A binder for this site on the phosphatase had to deal with two kinds of surface at once. Hydrophobic side chains from helices and loops lay beside acidic groups and exposed backbone, which are costly to bury without polar partners. The binder was a nanobody (VHH). All structures and binding outcomes here were computed, and none came from an assay.

Target sequence: MDLRPKTIFCDIDGTLVKHELPWKNVIPNKKLEILDGTIEKFSEWDAKGYYIILVTGRKESLRENTIKQLSEAGIIYDKLVMGIGGGPRVLINDNKPDGEKTAFAINIKRNIGIKGVEI

Starting nanobody: QVQLVESGGGMVQPGGSLRLSCAASGFTFSNHTMSWVRRAPGKGPEWVSTINKGGHVTYYADSVKGRFTISRDNAKNTLYLQMNSLKPEDTALYYCARGSAIYGSLLTLAHWGQGTQVTVSS

The two are predicted to dock like this:
Amino acid sequence: MDLRPKTIFCDIDGTLVKHELPWKNVIPNKKLEILDGTIEKFSEWDAKGYYIILVTGRKESLRENTIKQLSEAGIIYDKLVMGIGGGPRVLINDNKPDGEKTAFAINIKRNIGIKGVEI
Amino acid sequence: QVQLVESGGGMVQPGGSLRLSCAASGFTFSNHTMSWVRRAPGKGPEWVSTINKGGHVTYYADSVKGRFTISRDNAKNTLYLQMNSLKPEDTALYYCARGSAIYGSLLTLAHWGQGTQVTVSS
């Protein structure tokens, strides 16, 4: 079993904060509505040394506004990858030589939050 | 053994500046979010600032925004806090700690240092 810290790729809208219509994401200084479990889970994962990479369909032109919103919401992260596609997101990774899996995916219902997510 | 050793405290007049340092050893410093916490005389601990593993995302308590700057040098295993425009209210014992307490919850912090005293005398 690999005991090294995990790397988490995590969506923002609908997962960590309430999903809004895209035009609302350009409103300056709009406060994010934090979903259940966001702060608790991110604090837990950071304490375990996990790497947190936020991935979002929000366009790159919104980067500065998005960073400000995340900072004010207290959402901890190591990298922010923006402007990705809105379709399914697929992780491809090789197994360990002994066959241990290294790629996992977790789907949640939009806007319910990550309180129940176990990694 | 995880060790965090703070230094750089002292006495300054209001409006002055100090730079705190925290030397880390016994763990892979670059793999951990780091925080500064302070404790004023007769009060409980108060979160001051947090910095991510890479050093490029920072968070500040409202009371210090615009005056304090957190930074880190992962090659030197050192955390810093630059304190400008100091006020008497900033008088406290300052600790560095491993982890994050962005919303003031200190329960997620581990391995506190011994602290360095900052005194801002009017």

Residues are numbered sequentially along each chain, not by an antibody scheme. In the starting model, the nanobody's CDR1 hydrogen-bonded to target Asp46 and Tyr51. CDR2 reached target Asp46, Asp78 and the loop around Ile76, while CDR3 lay against target Ile39, Gly74 and Ile76.

## Mutant 1: K53P/Y103S

K53P/Y103S ranked lower than the starting design. In CDR2, Lys53 had formed salt bridges with target Asp46 and Asp78. In CDR3, Tyr103 had packed against target Ile39 and hydrogen-bonded to the backbone of Ala73 and Gly74. The mutant, which could not be placed reliably, lacked both the charge and the ring, so either loss may have mattered.

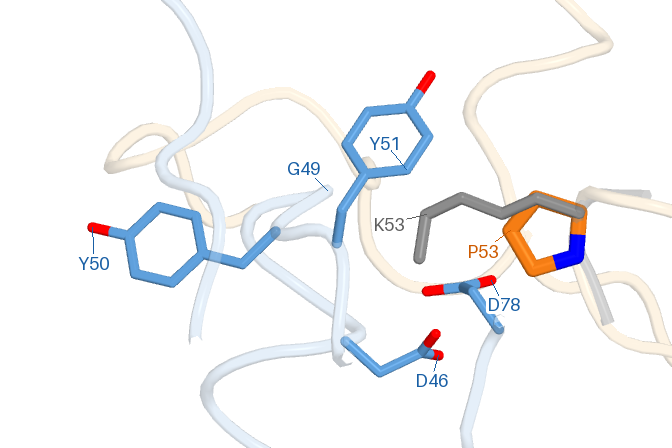
K53P overlaid on the earlier pose, with the old side chain in gray, the new one in orange, and target Asp46, Tyr51, Asp78 and neighbours in blue. Throughout, dashed lines are the polar contacts of just the one model drawn; the description keeps to bonds found in a majority of the models.

## Mutant 2: K53V

K53V alone decreased predicted affinity, and the binding geometry was uncertain. Valine is short and uncharged, so it probably left the target's two aspartates and Tyr50 backbone without the partner that lysine had supplied.

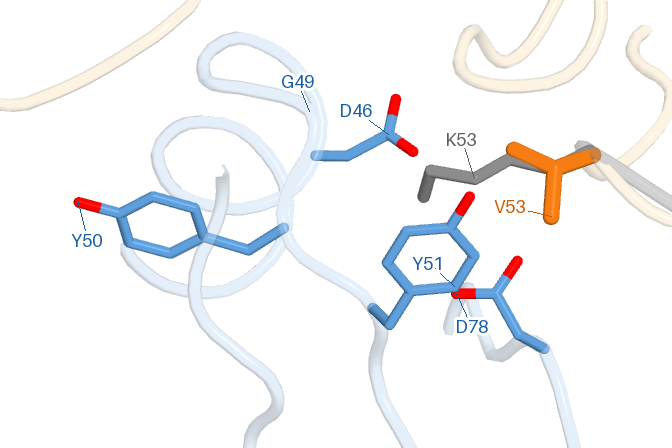
K53V overlaid on the earlier pose, near target Asp46, Tyr50 and Asp78.

## Mutant 3: K53W/T108F

K53W/T108F also ranked below the start. A bulky neutral ring replaced the lysine between the target's acids, and another replaced CDR3 Thr108, which had grazed target Ala47. No dependable complex emerged, and the two effects could not be separated.

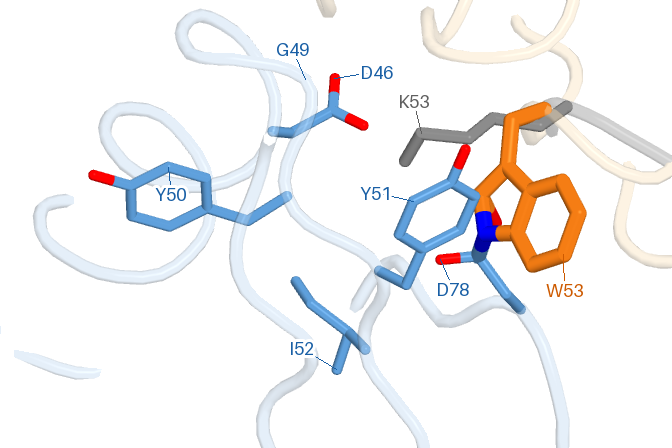
K53W beside target Asp46, Tyr51, Ile52 and Asp78.

## Mutant 4: N52R/Y59L

Predicted affinity fell with N52R/Y59L. Both CDR2 residues had hydrogen-bonded to target backbone, Asn52 at Tyr77 and Tyr59 at Ile75, and the tyrosine had also covered target Ser71 and Ile76. Leucine's side chain cannot make such a bond and arginine is much longer than asparagine, but the pose was too uncertain to show what failed.

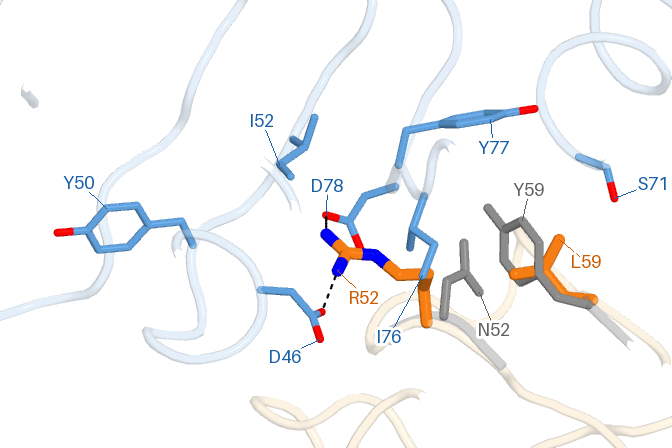
N52R/Y59L with target Asp46, Ser71, Ile76, Tyr77 and Asp78.

## Mutant 5: N52E

N52E ranked lower than the start and gave no reliable pose. It exchanged the amide that had bonded to target Tyr77's backbone for a longer, acidic side chain. Poor fit or repulsion from target Asp78 may have been responsible.

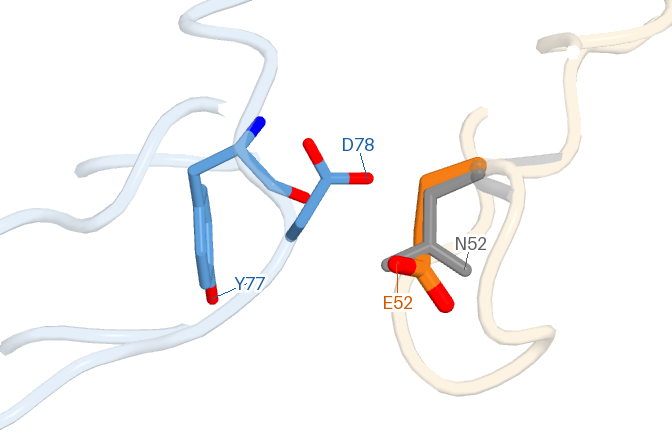
N52E overlaid on the earlier pose, next to target Tyr77 and Asp78.

## Mutant 6: S30I

S30I left predicted affinity essentially unchanged. Ser30 in CDR1 had only brushed target Tyr51, and isoleucine made no lasting contact, as might be expected at the rim of an interface. The start remained the best design so far.

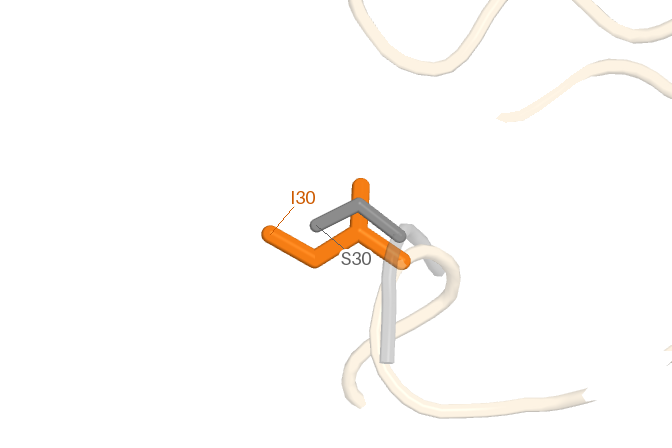
S30I, with no target residue near enough to be drawn.

## Mutant 7: K53T/I102E

With K53T/I102E, predicted affinity decreased. Threonine could not replace the lysine's salt bridges, and glutamate put a charge where CDR3 Ile102 had rested on target Gly74 and Ile76. Both were plausible costs, though no trustworthy pose was available to check them.

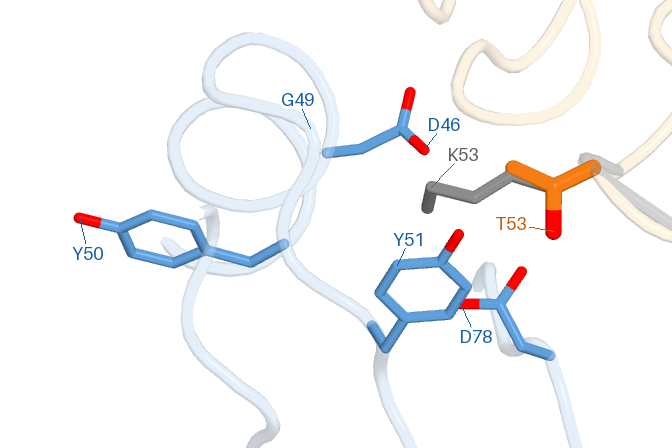
K53T overlaid on the earlier pose, with target Asp46, Tyr51 and Asp78.

## Mutant 8: G99H/T108N

The CDR3 pair G99H/T108N ranked lower. Gly99 had made no persistent contact, Thr108 had only skimmed target Ala47, and the mutant's placement was uncertain, so contacts did not explain the result. The loop may have needed glycine's small size or flexibility.

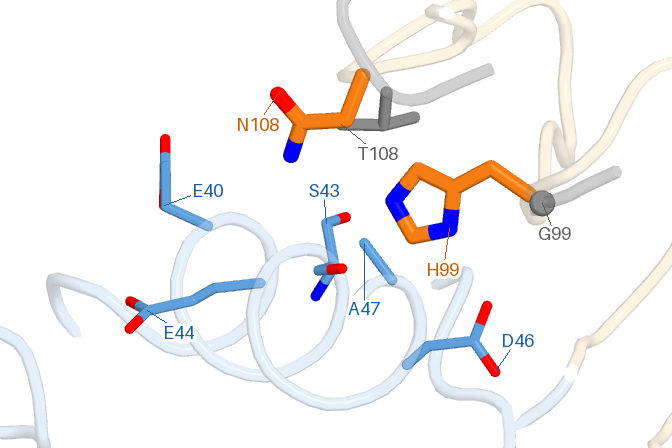
G99H/T108N near target Ser43, Glu44, Asp46 and Ala47.

## Mutant 9: H56D/S100P

H56D/S100P greatly increased predicted affinity and became the best design so far. In CDR3, Ser100 had lightly touched target Asp46 and Ile76, whereas proline packed against both and against Ser43. Binder Thr33 traded packing on target Asp46 for a backbone hydrogen bond, and binder Ile102 left target Ile76.

In CDR2, His56 had made no stable contact, and aspartate only grazed target Asp78. Proline's compact, rigid ring offered the more visible explanation, but neither mutation was tested alone.

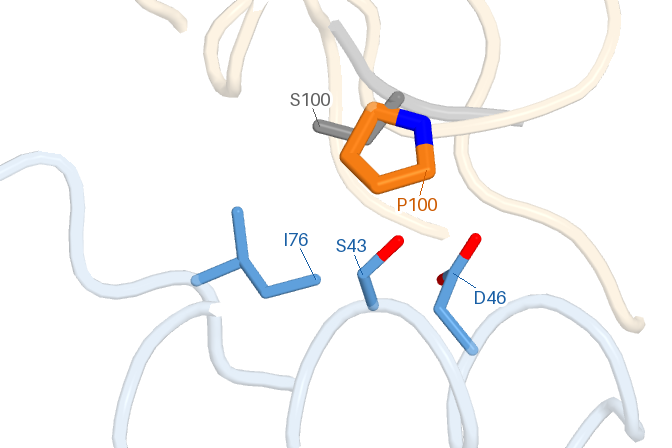
S100P with target Ser43, Asp46 and Ile76.

## Mutant 10: P100M

P100M ranked higher still and was carried forward with H56D. Methionine gave up proline's contacts with target Ser43 and Asp46, kept Ile76 and reached Phe42. Binder Val57 gained packing on target Ile76, as did binder Tyr59 on target Gly74. Better coverage of this nonpolar patch probably helped.

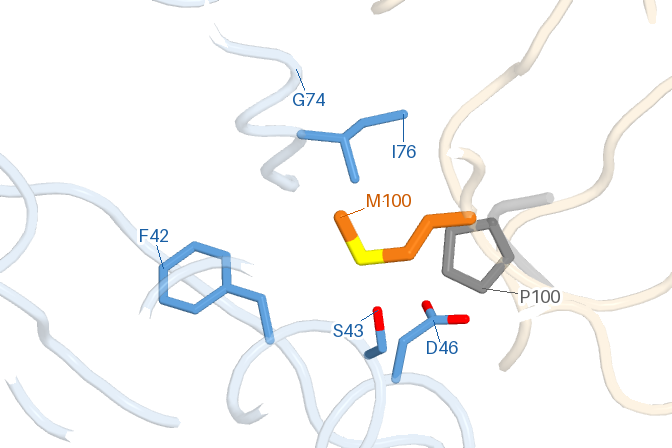
P100M among target Phe42, Ser43, Asp46, Gly74 and Ile76.

## Mutant 11: K53R

K53R decreased predicted affinity relative to mutant 10. Arginine kept the salt bridge to target Asp78 and bonded to the backbone of Gly49 and Tyr50, but no longer paired with Asp46. Binder Asn31 also lost its hydrogen bond to target Tyr51. Positive charge alone was apparently insufficient, perhaps because the broad guanidinium group fitted less well than lysine's amine.

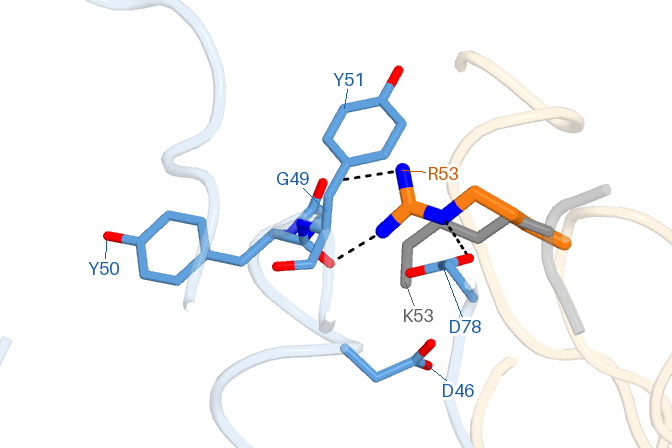
K53R with target Asp46, Gly49, Tyr50, Tyr51 and Asp78.

## Mutant 12: M100P/T108G

M100P/T108G increased predicted affinity, replacing mutant 10 as the best design so far. The restored proline contacted target Phe42, Ser43 and Asp46. Where binder Thr108 had by now packed against target Ser43, glycine made a backbone hydrogen bond to it. Binder Ile102 gained target Thr38 and Phe42, although binder Lys53 lost its salt bridge to target Asp46.

This design differed from the lower-ranked mutant 9 only by T108G, so glycine was favorable alongside Pro100. Removing the side chain probably let CDR3 settle closer to the target helix. Met100 was never tested with Gly108.

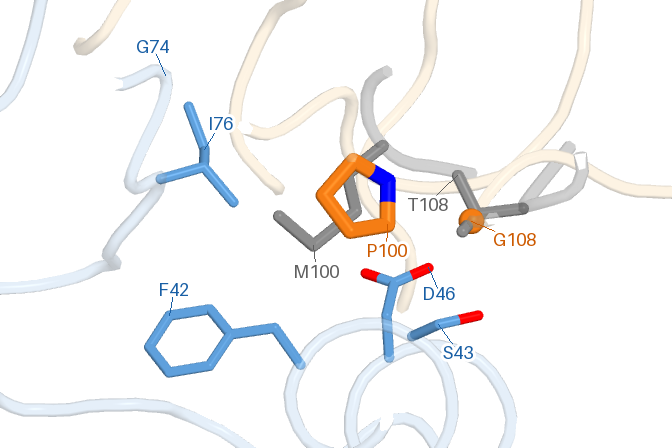
M100P/T108G beside target Phe42, Ser43, Asp46 and Ile76.

## Mutant 13: Y103F

Y103F ranked far below mutant 12. In that design, binder Tyr103 had hydrogen-bonded to the backbone of target Leu32 and Ala73 and packed against Ile34, Glu72 and Ala73. Phenylalanine lay on target Glu72, Ala73 and Gly74 with neither bond, and binder Pro100 lost target Phe42. Since only a hydroxyl was removed, its bond to target Leu32 probably helped to position CDR3.

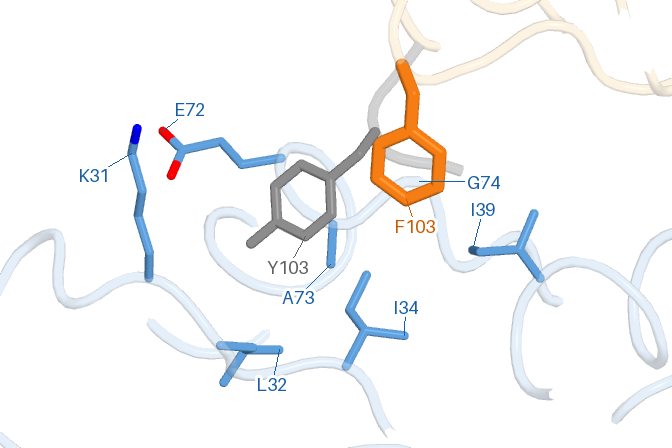
Y103F with target Leu32, Ile34, Glu72, Ala73 and Gly74.

## Mutant 14: V57A/R98D

Predicted affinity dropped steeply with V57A/R98D. In CDR2, alanine retained valine's contact with target Tyr77 but lost Ile76. In CDR3, Arg98 had skimmed target Asp46 and Ala47, while aspartate made no regular contact. The nanobody shifted, and its His32 and Thr33 each lost a hydrogen bond to target Asp46. Reduced packing and charge reversal near an acid could both have contributed.

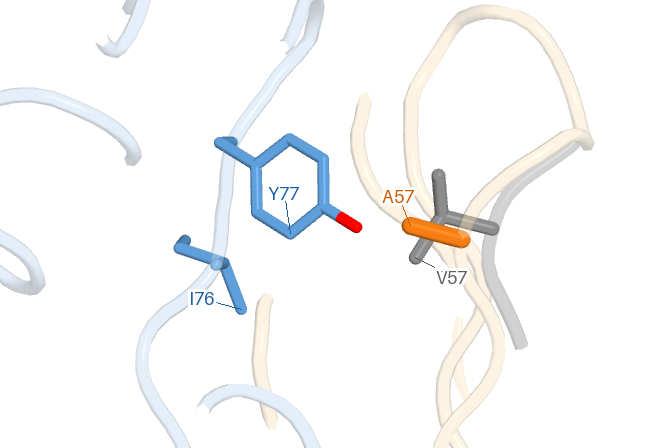
V57A next to target Ile76 and Tyr77.

## Mutant 15: V57I

V57I ranked far lower, despite adding just one carbon. Packing moved from target Ile76 and Tyr77 to Tyr77 and Asp78, exchanging a hydrophobic neighbour for a charged one. This suggested a tight size preference, although the contacts only partly explained so large a decrease.

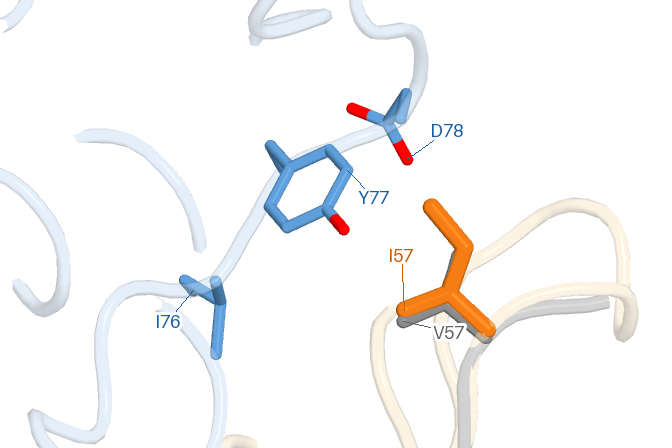
V57I beside target Ile76, Tyr77 and Asp78.

## Mutant 16: N52R/Y59W

N52R/Y59W sharply decreased predicted affinity. Arginine formed salt bridges with target Asp46 and Asp78, and tryptophan lay on target Ser71, Ile76 and Tyr77. However, the hydrogen bonds to the target backbone at Tyr77 and Ile75 disappeared, as did binder Lys53's packing on target Asp78. The new ion pairs apparently did not compensate, though neither mutation could be singled out.

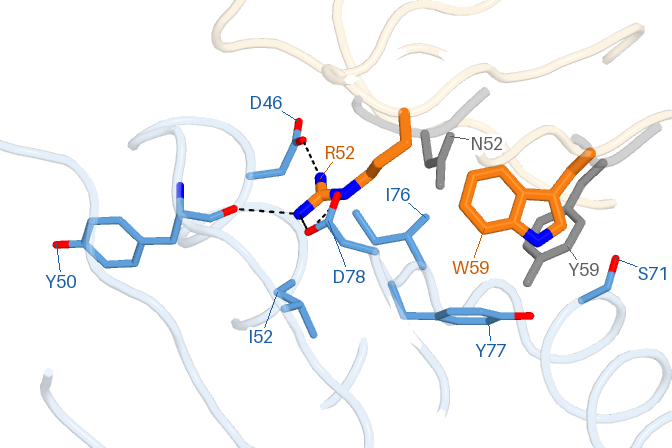
N52R/Y59W with target Asp46, Ser71, Ile76, Tyr77 and Asp78.

## Mutant 17: S30D/R98K

S30D/R98K ranked much lower than the best design so far. Binder position 30 had no stable contact before or after, and lysine lost Arg98's faint touch on target Asp46 and Ala47. These direct contacts explained little. Binder Pro100 came away from target Phe42, and binder Ile102 from target Thr38 and Ile39, suggesting an indirect disturbance of CDR3.

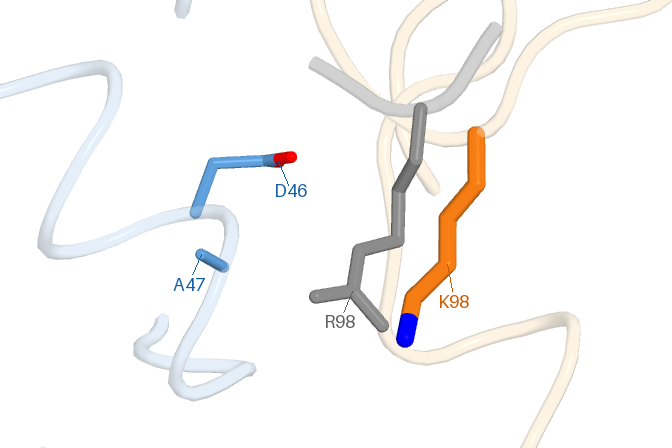
R98K near target Asp46 and Ala47.

## Mutant 18: H32Y/Y103R

H32Y/Y103R caused a large decrease in predicted affinity. In CDR1, His32 had bonded to the backbone of target Asp46 and rested on Ala47, whereas tyrosine contacted Gly49. In CDR3, arginine merely brushed target Glu72, losing Tyr103's ring packing and hydrogen bonds. This agreed with the sensitivity seen in Y103F, although H32Y may have added to the cost.

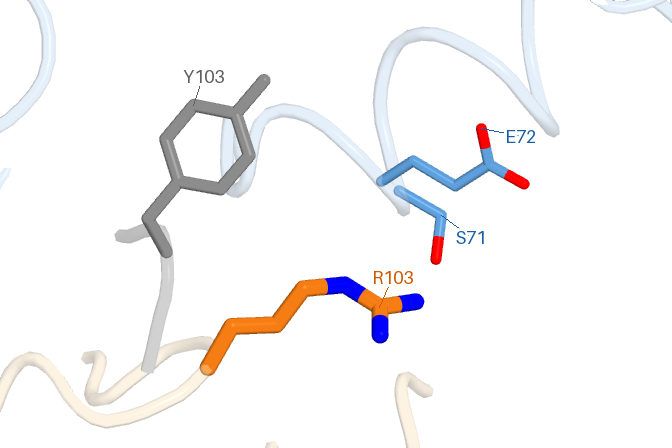
Y103R near target Ser71 and Glu72, with the earlier binder overlaid on the new pose.

## The resulting design

Mutant 12 was the best overall. It carried H56D/S100P/T108G relative to the start, ranked far higher, and had a confidently predicted interface.

Final nanobody: QVQLVESGGGMVQPGGSLRLSCAASGFTFSNHTMSWVRRAPGKGPEWVSTINKGGDVTYYADSVKGRFTISRDNAKNTLYLQMNSLKPEDTALYYCARGPAIYGSLLGLAHWGQGTQVTVSS

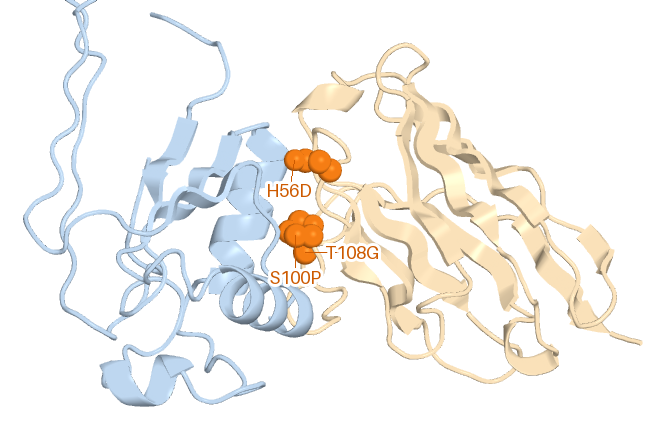
The final complex, with the target in pale blue, the nanobody in pale orange and the side chains that differ from the start as orange spheres.

## What this target wanted from a binder

In CDR2, the predictions favored Lys53 beside target Asp78, over both valine and arginine. Its second salt bridge, to target Asp46, was a poor guide to rank, being absent from the best design and present in several much lower-ranked mutants. The target loop around Ile76 was best matched by a compact Val57, with Asn52 and Tyr59 bonding to its backbone. In CDR1, His32 and Thr33 supplied polar partners for target Asp46.

In CDR3, the models favored nonpolar packing at position 100, best of all proline combined with Gly108 against the target helix at Ser43. Hydrophobic Ile102 covered target Ile39 and Phe42, and Tyr103 needed its hydroxyl to reach the target backbone.

The predictions argued against an acid at binder position 52, extra bulk at 57, and trading hydrogen bonds to the target backbone for added charge. Replacing binder Arg98 or Gly99 also looked risky, though both were changed only in double mutants. Even the conservative swaps K53R, V57I and Y103F lowered predicted affinity, so exact shape and hydrogen-bond geometry appeared to matter as much as side-chain class.